Researcher: The target is a quercetin 2,3-dioxygenase C-terminal cupin domain-containing protein from Flavobacteriia: MHNDLALDVITFKVANSYKTNYETKENDSNKLIHRAYFKSNVLIVSDAISKDYSQIDTFVIYICTEVFVKVLLENKEYELAMGETILIPASIKKLELVPEKKSKLLEVYL

The starting nanobody, numbered sequentially, is: EVQLQASGGGFVQPGGSLRLSCAASGATSRPLVMGWFRQAPGKEREFVSAILVGRIDIHYYADSVKGRFTISRDNSKNTVYLQMNSLRAEDTATYYCAWLILDSDFNLYEYWGQGTQVTVSS

Modeller: All structures and binding effects here are predictions, not experimental findings.

Researcher: Does mutating the binder's leucine 102 to lysine, aspartate 103 to glutamate and leucine 108 to isoleucine improve affinity?

Modeller: No, predicted affinity drops. In CDR3, Leu102 rests against target Phe12 and Ile63, whereas lysine only grazes Thr65; a charge probably suits that oily patch poorly. Ile108 reaches target Leu106, but binder Phe106 loses contacts. The start remains the reference, our running best.

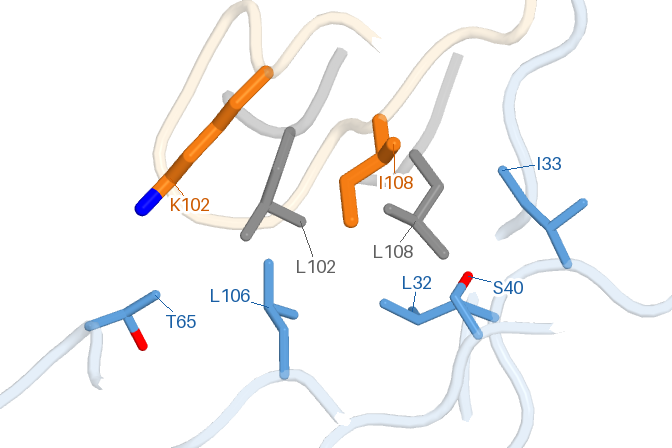
Leucine 102 to lysine and leucine 108 to isoleucine near target Thr65 and Leu106, with old side chains gray, new ones orange and target residues blue. Only one of the repeated predictions is pictured each time, with dashes for its possible hydrogen bonds; the description keeps to bonds found in a majority of the models.

Researcher: Do valine 53 to isoleucine and isoleucine 56 to glycine help or hurt?

Modeller: Neither, in the prediction, so the reference stays. CDR2 position 53 hardly meets the target either way, and the lost backbone hydrogen bond from 56 to target Asp8 seems dispensable.

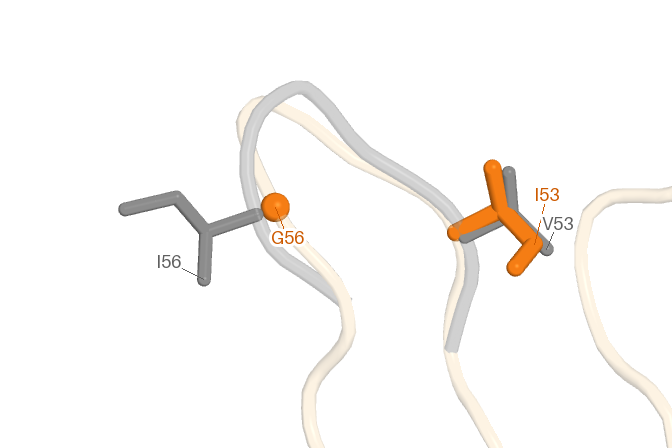
Valine 53 to isoleucine and isoleucine 56 to glycine.

Researcher: Assess whether valine 33 to serine, leucine 52 to tyrosine and leucine 108 to aspartate damage binding.

Modeller: They do; predicted binding suffers badly, and no reliable pose emerges. Val33 in CDR1 normally meets target Phe38, while Leu52 covers Phe59, Ile61 and Leu87. Adding polarity at these hydrophobic surfaces may be costly.

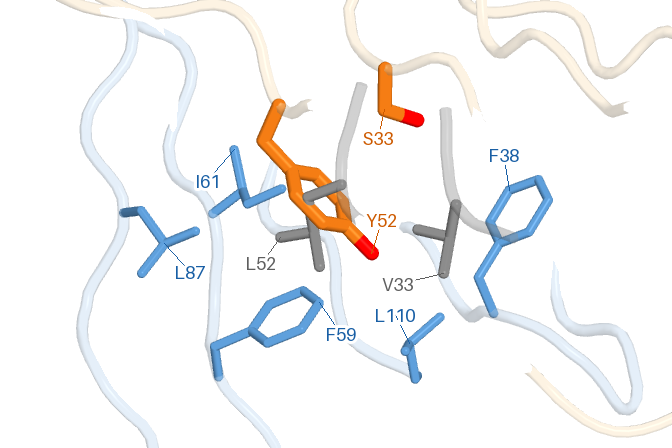
Valine 33 to serine and leucine 52 to tyrosine near target Phe38, Phe59 and Ile61.

Researcher: What is the expected outcome of alanine 98 to leucine, serine 104 to asparagine and phenylalanine 106 to tyrosine?

Modeller: Probably diminished binding. Leu98 settles against target Phe38, but position 104 loses its backbone hydrogen bond to Ala15, and Tyr106 gives up phenylalanine's hold on Ile63, Thr65 and Gly83.

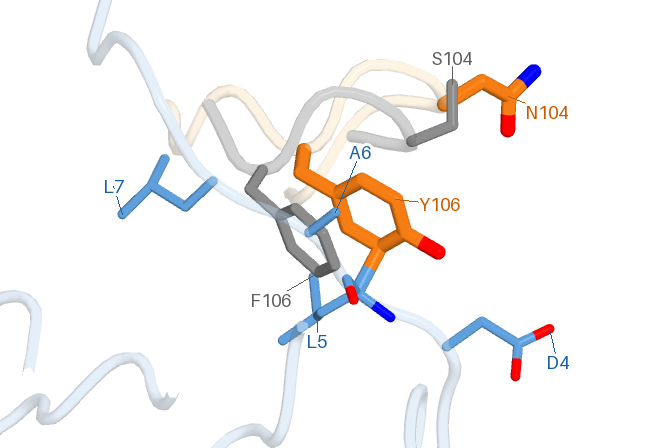
Serine 104 to asparagine and phenylalanine 106 to tyrosine near target Asp4 through Leu7.

Researcher: Is binding worse or better with isoleucine 58 to valine and aspartate 105 to threonine?

Modeller: Neither; it is predicted to be about unchanged. The pose moves and their respective contacts with target Ala6 and Ala15 disappear, suggesting these contribute little. We keep the reference.

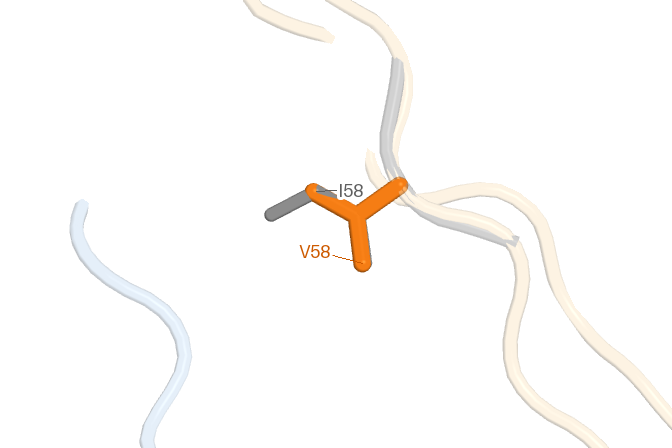
Isoleucine 58 to valine.

Researcher: Tell me whether serine 104 to threonine, phenylalanine 106 to leucine and asparagine 107 to tyrosine improve affinity.

Modeller: No, modelled affinity drops. The smaller Leu106 keeps only target Thr65, and Thr104 loses the bond to Ala15. As the binder shifts, its Glu110 also stops hydrogen bonding to the backbone of target Tyr37 and Phe38.

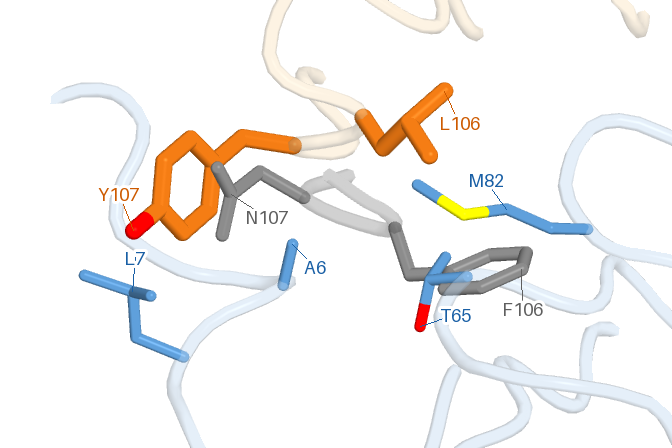
Phenylalanine 106 to leucine and asparagine 107 to tyrosine near target Leu7 and Thr65.

Researcher: Do isoleucine 56 to proline, aspartate 105 to asparagine and asparagine 107 to aspartate help or hurt?

Modeller: Neither, as computed, so the reference stands. Asp107 forms a salt bridge with target Lys19, perhaps offsetting the contacts that 56 and 105 lose with Asp8 and Ala15.

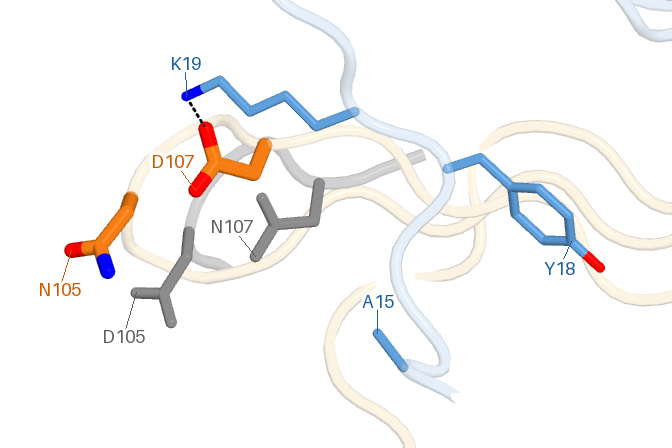
Aspartate 105 to asparagine and asparagine 107 to aspartate near target Ala15 and Lys19.

Researcher: Assess whether arginine 55 to glutamine, isoleucine 58 to lysine and glutamate 110 to tryptophan damage binding.

Modeller: They do; predicted binding falls sharply, without a dependable pose. Tryptophan cannot accept hydrogen bonds from the backbone of target Tyr37 and Phe38 as glutamate can, though the CDR2 mutations may contribute.

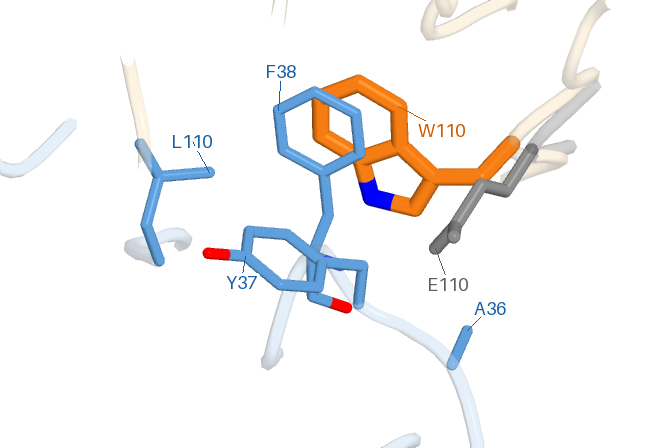
Glutamate 110 to tryptophan near target Ala36, Tyr37 and Phe38.

Researcher: What should we expect from alanine 50 to isoleucine with glutamate 110 to tryptophan?

Modeller: Probably much diminished binding, with the pose again uncertain. Ala50 has no lasting target contact, so suspicion falls on Trp110, although isoleucine could crowd the binder itself.

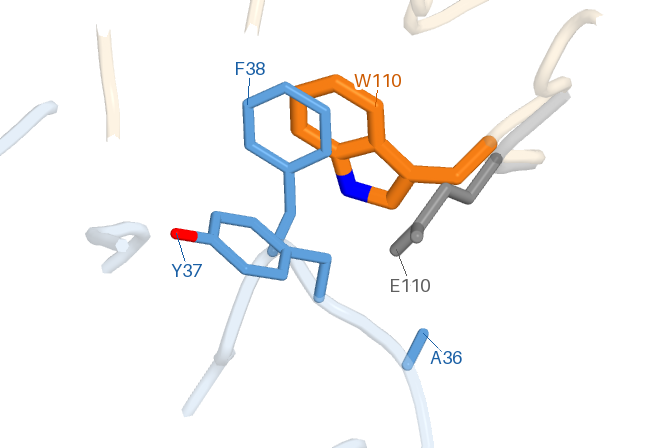
Glutamate 110 to tryptophan beside target Tyr37 and Phe38.

Researcher: Is binding worse or better with leucine 32 to isoleucine, glycine 54 to glutamine and glutamate 110 to tryptophan?

Modeller: Far worse in the model, which cannot place the binder confidently. Leu32 and Gly54 only brush the target. Trp110 is common to these last three losses, making it the likeliest cause, though it is never tested alone.

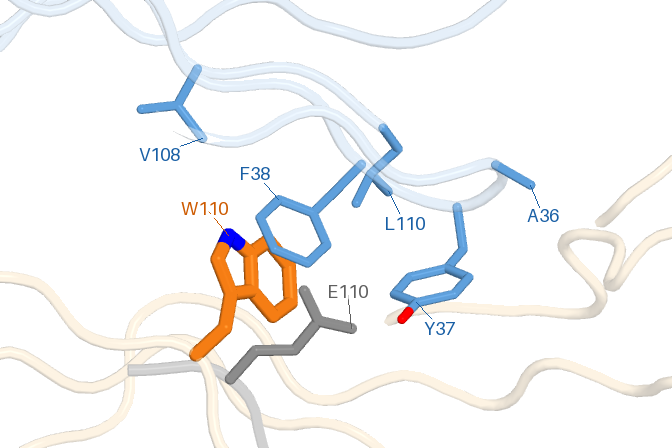
Glutamate 110 to tryptophan near target Phe38, Val108 and Leu110.

Researcher: Do valine 33 to tyrosine, leucine 102 to tryptophan and phenylalanine 106 to tyrosine improve affinity?

Modeller: No, predicted affinity drops steeply, leaving no trustworthy pose. Each enlarges a side chain already touching target Phe38 or Ile63, so crowding is plausible.

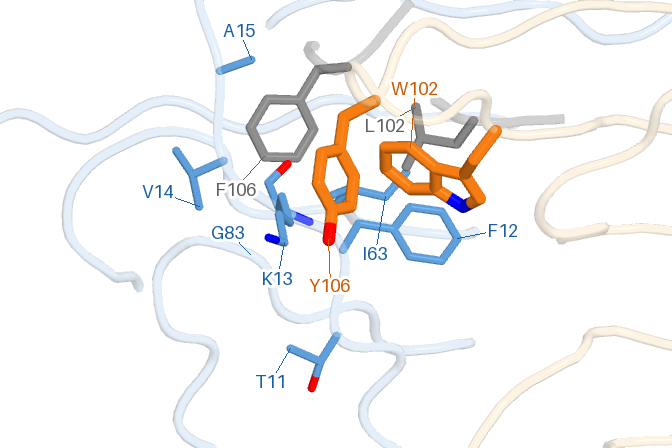
Leucine 102 to tryptophan and phenylalanine 106 to tyrosine near target Phe12 and Ile63.

Researcher: Do leucine 32 to phenylalanine, leucine 52 to isoleucine and phenylalanine 106 to tryptophan help or hurt?

Modeller: They help, by prediction, and this becomes the reference. Where leucine hardly reaches, Phe32 lies against target Ile61, Ile63 and Thr85, plausibly covering more hydrophobic strand surface. Ile52 keeps Ile61 and Leu87, and Trp106 keeps Ile63 and Thr65. In the shifted pose, binder Arg55 forms a salt bridge with target Glu84. The mutations share the credit.

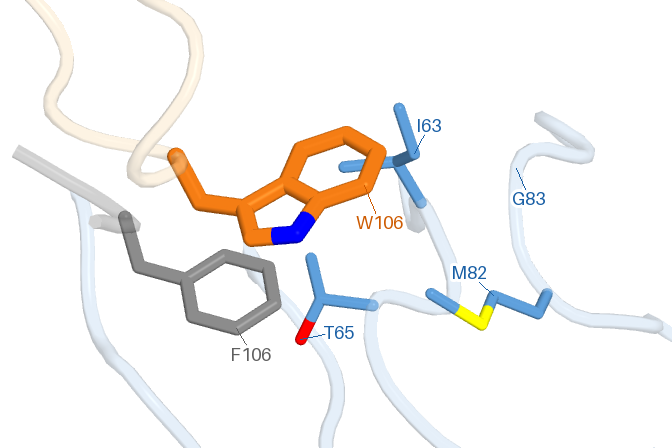
Phenylalanine 106 to tryptophan near target Ile63 and Thr65.

Researcher: Assess whether isoleucine 52 to leucine and glutamate 110 to isoleucine damage binding.

Modeller: They do; modelled binding suffers greatly, with no convincing pose. Leucine is tolerated at 52 in the starting design, which points toward 110, where isoleucine cannot supply glutamate's hydrogen bonds to the target loop.

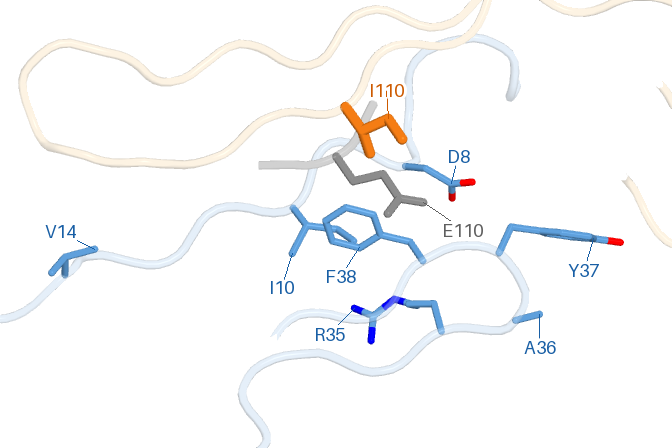
Glutamate 110 to isoleucine near target Arg35 through Phe38.

Researcher: What is the expected outcome of isoleucine 58 to tryptophan, tryptophan 106 to glutamine and asparagine 107 to leucine?

Modeller: Probably diminished binding. Trp58 just retains target Leu87, while Gln106 keeps Thr65 but loses Ile63. That hydrophobic spot seems to prefer a large ring.

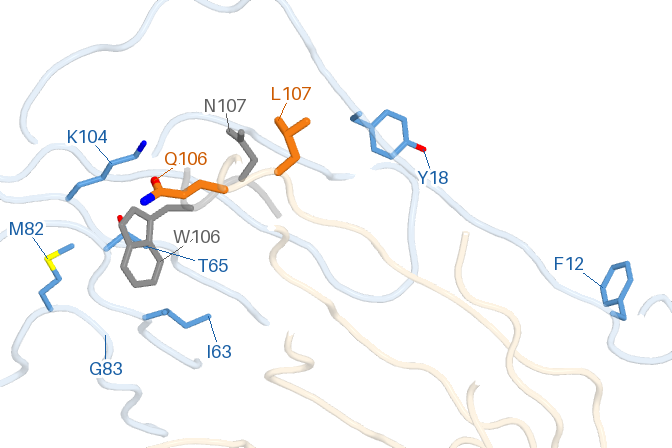
Tryptophan 106 to glutamine and asparagine 107 to leucine near target Tyr18, Ile63 and Thr65.

Researcher: Is binding worse or better with leucine 100 to methionine, asparagine 107 to isoleucine and leucine 108 to phenylalanine?

Modeller: Worse, as predicted. Met100 adds target Val108, and Phe108 adds Ser40, Ile63 and Val108, while binder Phe32 slips off target Thr85. With so much new packing, the contacts don't explain the decline.

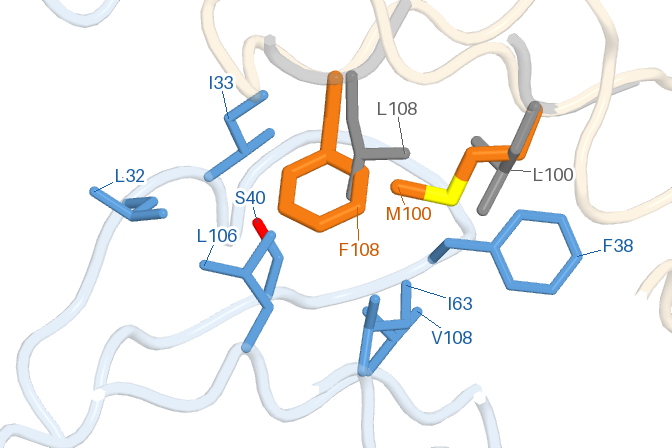
Leucine 100 to methionine and leucine 108 to phenylalanine near target Phe38, Ile63 and Val108.

Researcher: Tell me whether leucine 102 to isoleucine and glutamate 110 to aspartate improve affinity.

Modeller: Yes, predicted affinity improves, giving a new reference. Position 102 has little target contact before or after. The shorter Asp110 exchanges glutamate's backbone hydrogen bonds for a salt bridge with target Arg35 and contact with Ile33. Binder Ala98 now meets target Tyr37 and Phe38. I infer that 110 needs an acid more than those particular bonds.

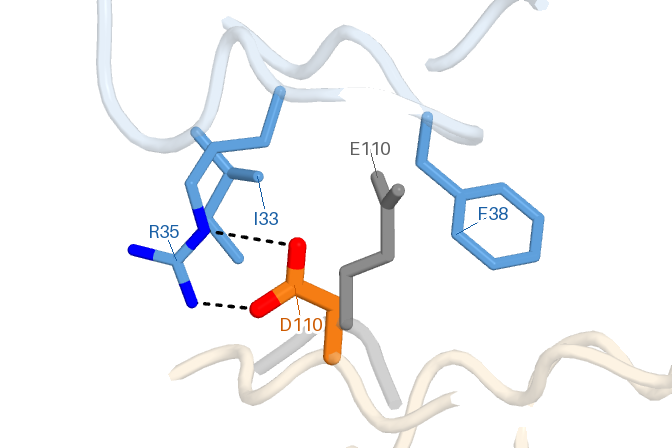
Glutamate 110 to aspartate near target Ile33, Arg35 and Phe38.

Researcher: Do glycine 26 to tyrosine, alanine 27 to methionine and valine 33 to tryptophan help or hurt?

Modeller: They hurt considerably in the prediction. Positions 26 and 27 stay off the target. Trp33 extends beyond target Phe38 to Phe59 and Ile61, but binder Phe32, Phe37 and Arg45 each lose a contact. The bulky ring may push the binder out of place.

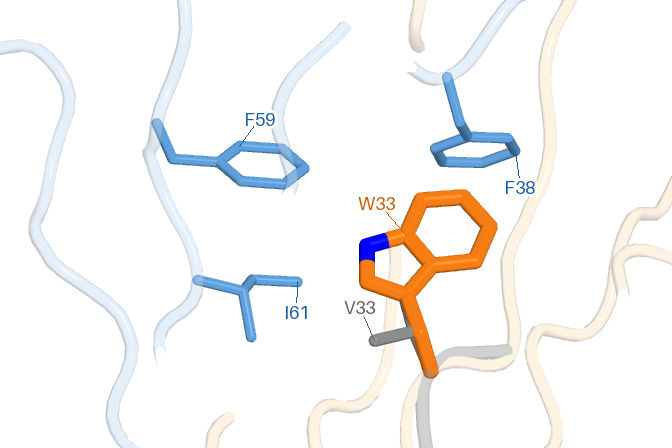
Valine 33 to tryptophan near target Phe38, Phe59 and Ile61.

Researcher: Assess whether proline 31 to isoleucine, methionine 34 to alanine and isoleucine 56 to glycine damage binding.

Modeller: They don't; predicted binding improves, and this becomes the reference. None has a lasting target contact before or after, so the effect is presumably indirect. The pose adjusts and binder Val33 reaches target Ile61, perhaps because CDR1 reshapes.

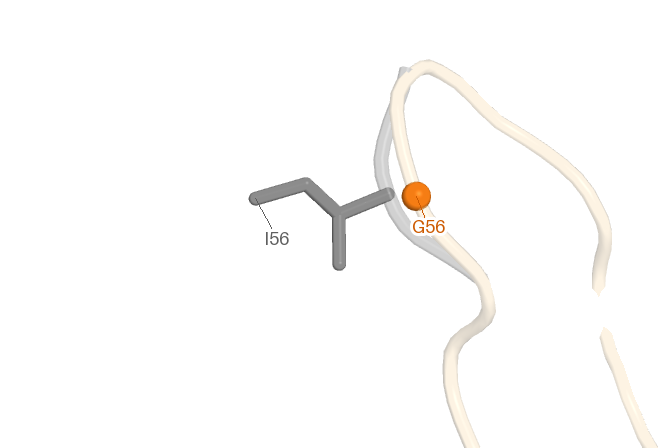
Isoleucine 56 to glycine.

Researcher: What should we expect from valine 33 to aspartate, leucine 100 to valine and tryptophan 106 to asparagine?

Modeller: Probably far weaker binding, with no credible pose. Val33 and Leu100 cover target Phe38, and Trp106 covers Ile63 and Thr65. Charged, shorter or polar replacements likely strip away that hydrophobic packing.

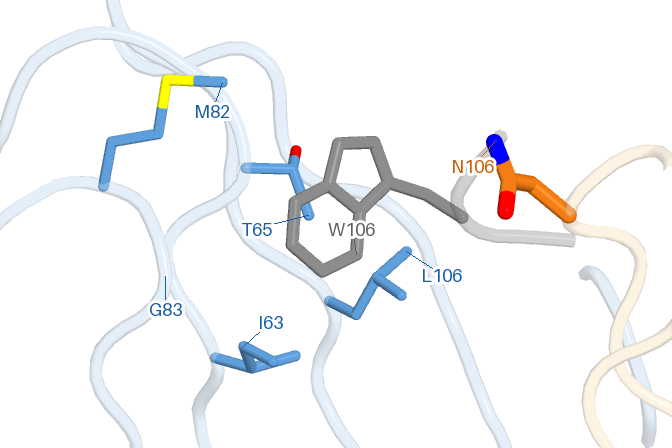
Tryptophan 106 to asparagine near target Ile63 and Thr65.

Researcher: Which design is best overall?

Modeller: The one carrying the mutations from steps 12, 16 and 18, with a confidently modelled interface and far better predicted binding than the start: EVQLQASGGGFVQPGGSLRLSCAASGATSRIFVAGWFRQAPGKEREFVSAIIVGRGDIHYYADSVKGRFTISRDNSKNTVYLQMNSLRAEDTATYYCAWLIIDSDWNLYDYWGQGTQVTVSS

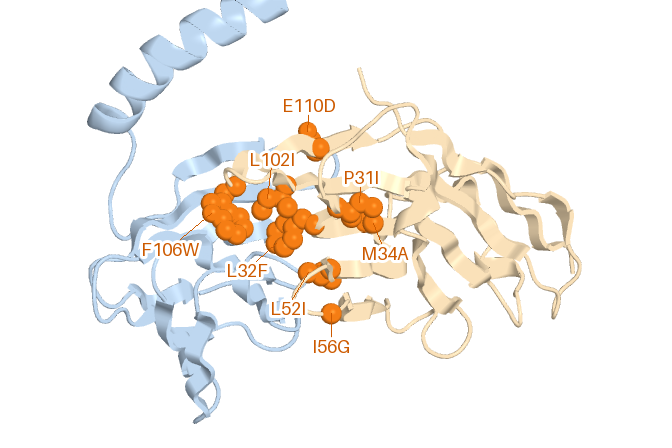
The final complex, with the target pale blue, the binder pale orange and side chains differing from the start as orange spheres.

Researcher: What does this target want from a binder?

Modeller: The predictions favor well-fitted hydrophobic cover. Binder Phe32, Ile52 and Trp106 span the target strands bearing Ile61, Ile63, Thr65, Thr85 and Leu87, with nonpolar rings preferred at 32 and 106 and an aliphatic side chain at 52. Compact Val33, Ala98 and Leu100 surround target Phe38. The framework matters too: Phe37, Arg45, Tyr96 and Trp112 meet target Tyr37, while Phe47 and Tyr60 meet Phe59.

They also favor an acid at 110, ideally aspartate facing target Arg35, and the best design pairs Arg55 with target Glu84. Though these lessons come from combined mutations, they argue against hydrophobic residues at 110, bulky or polar ones at 33, and tyrosine or smaller side chains at 106.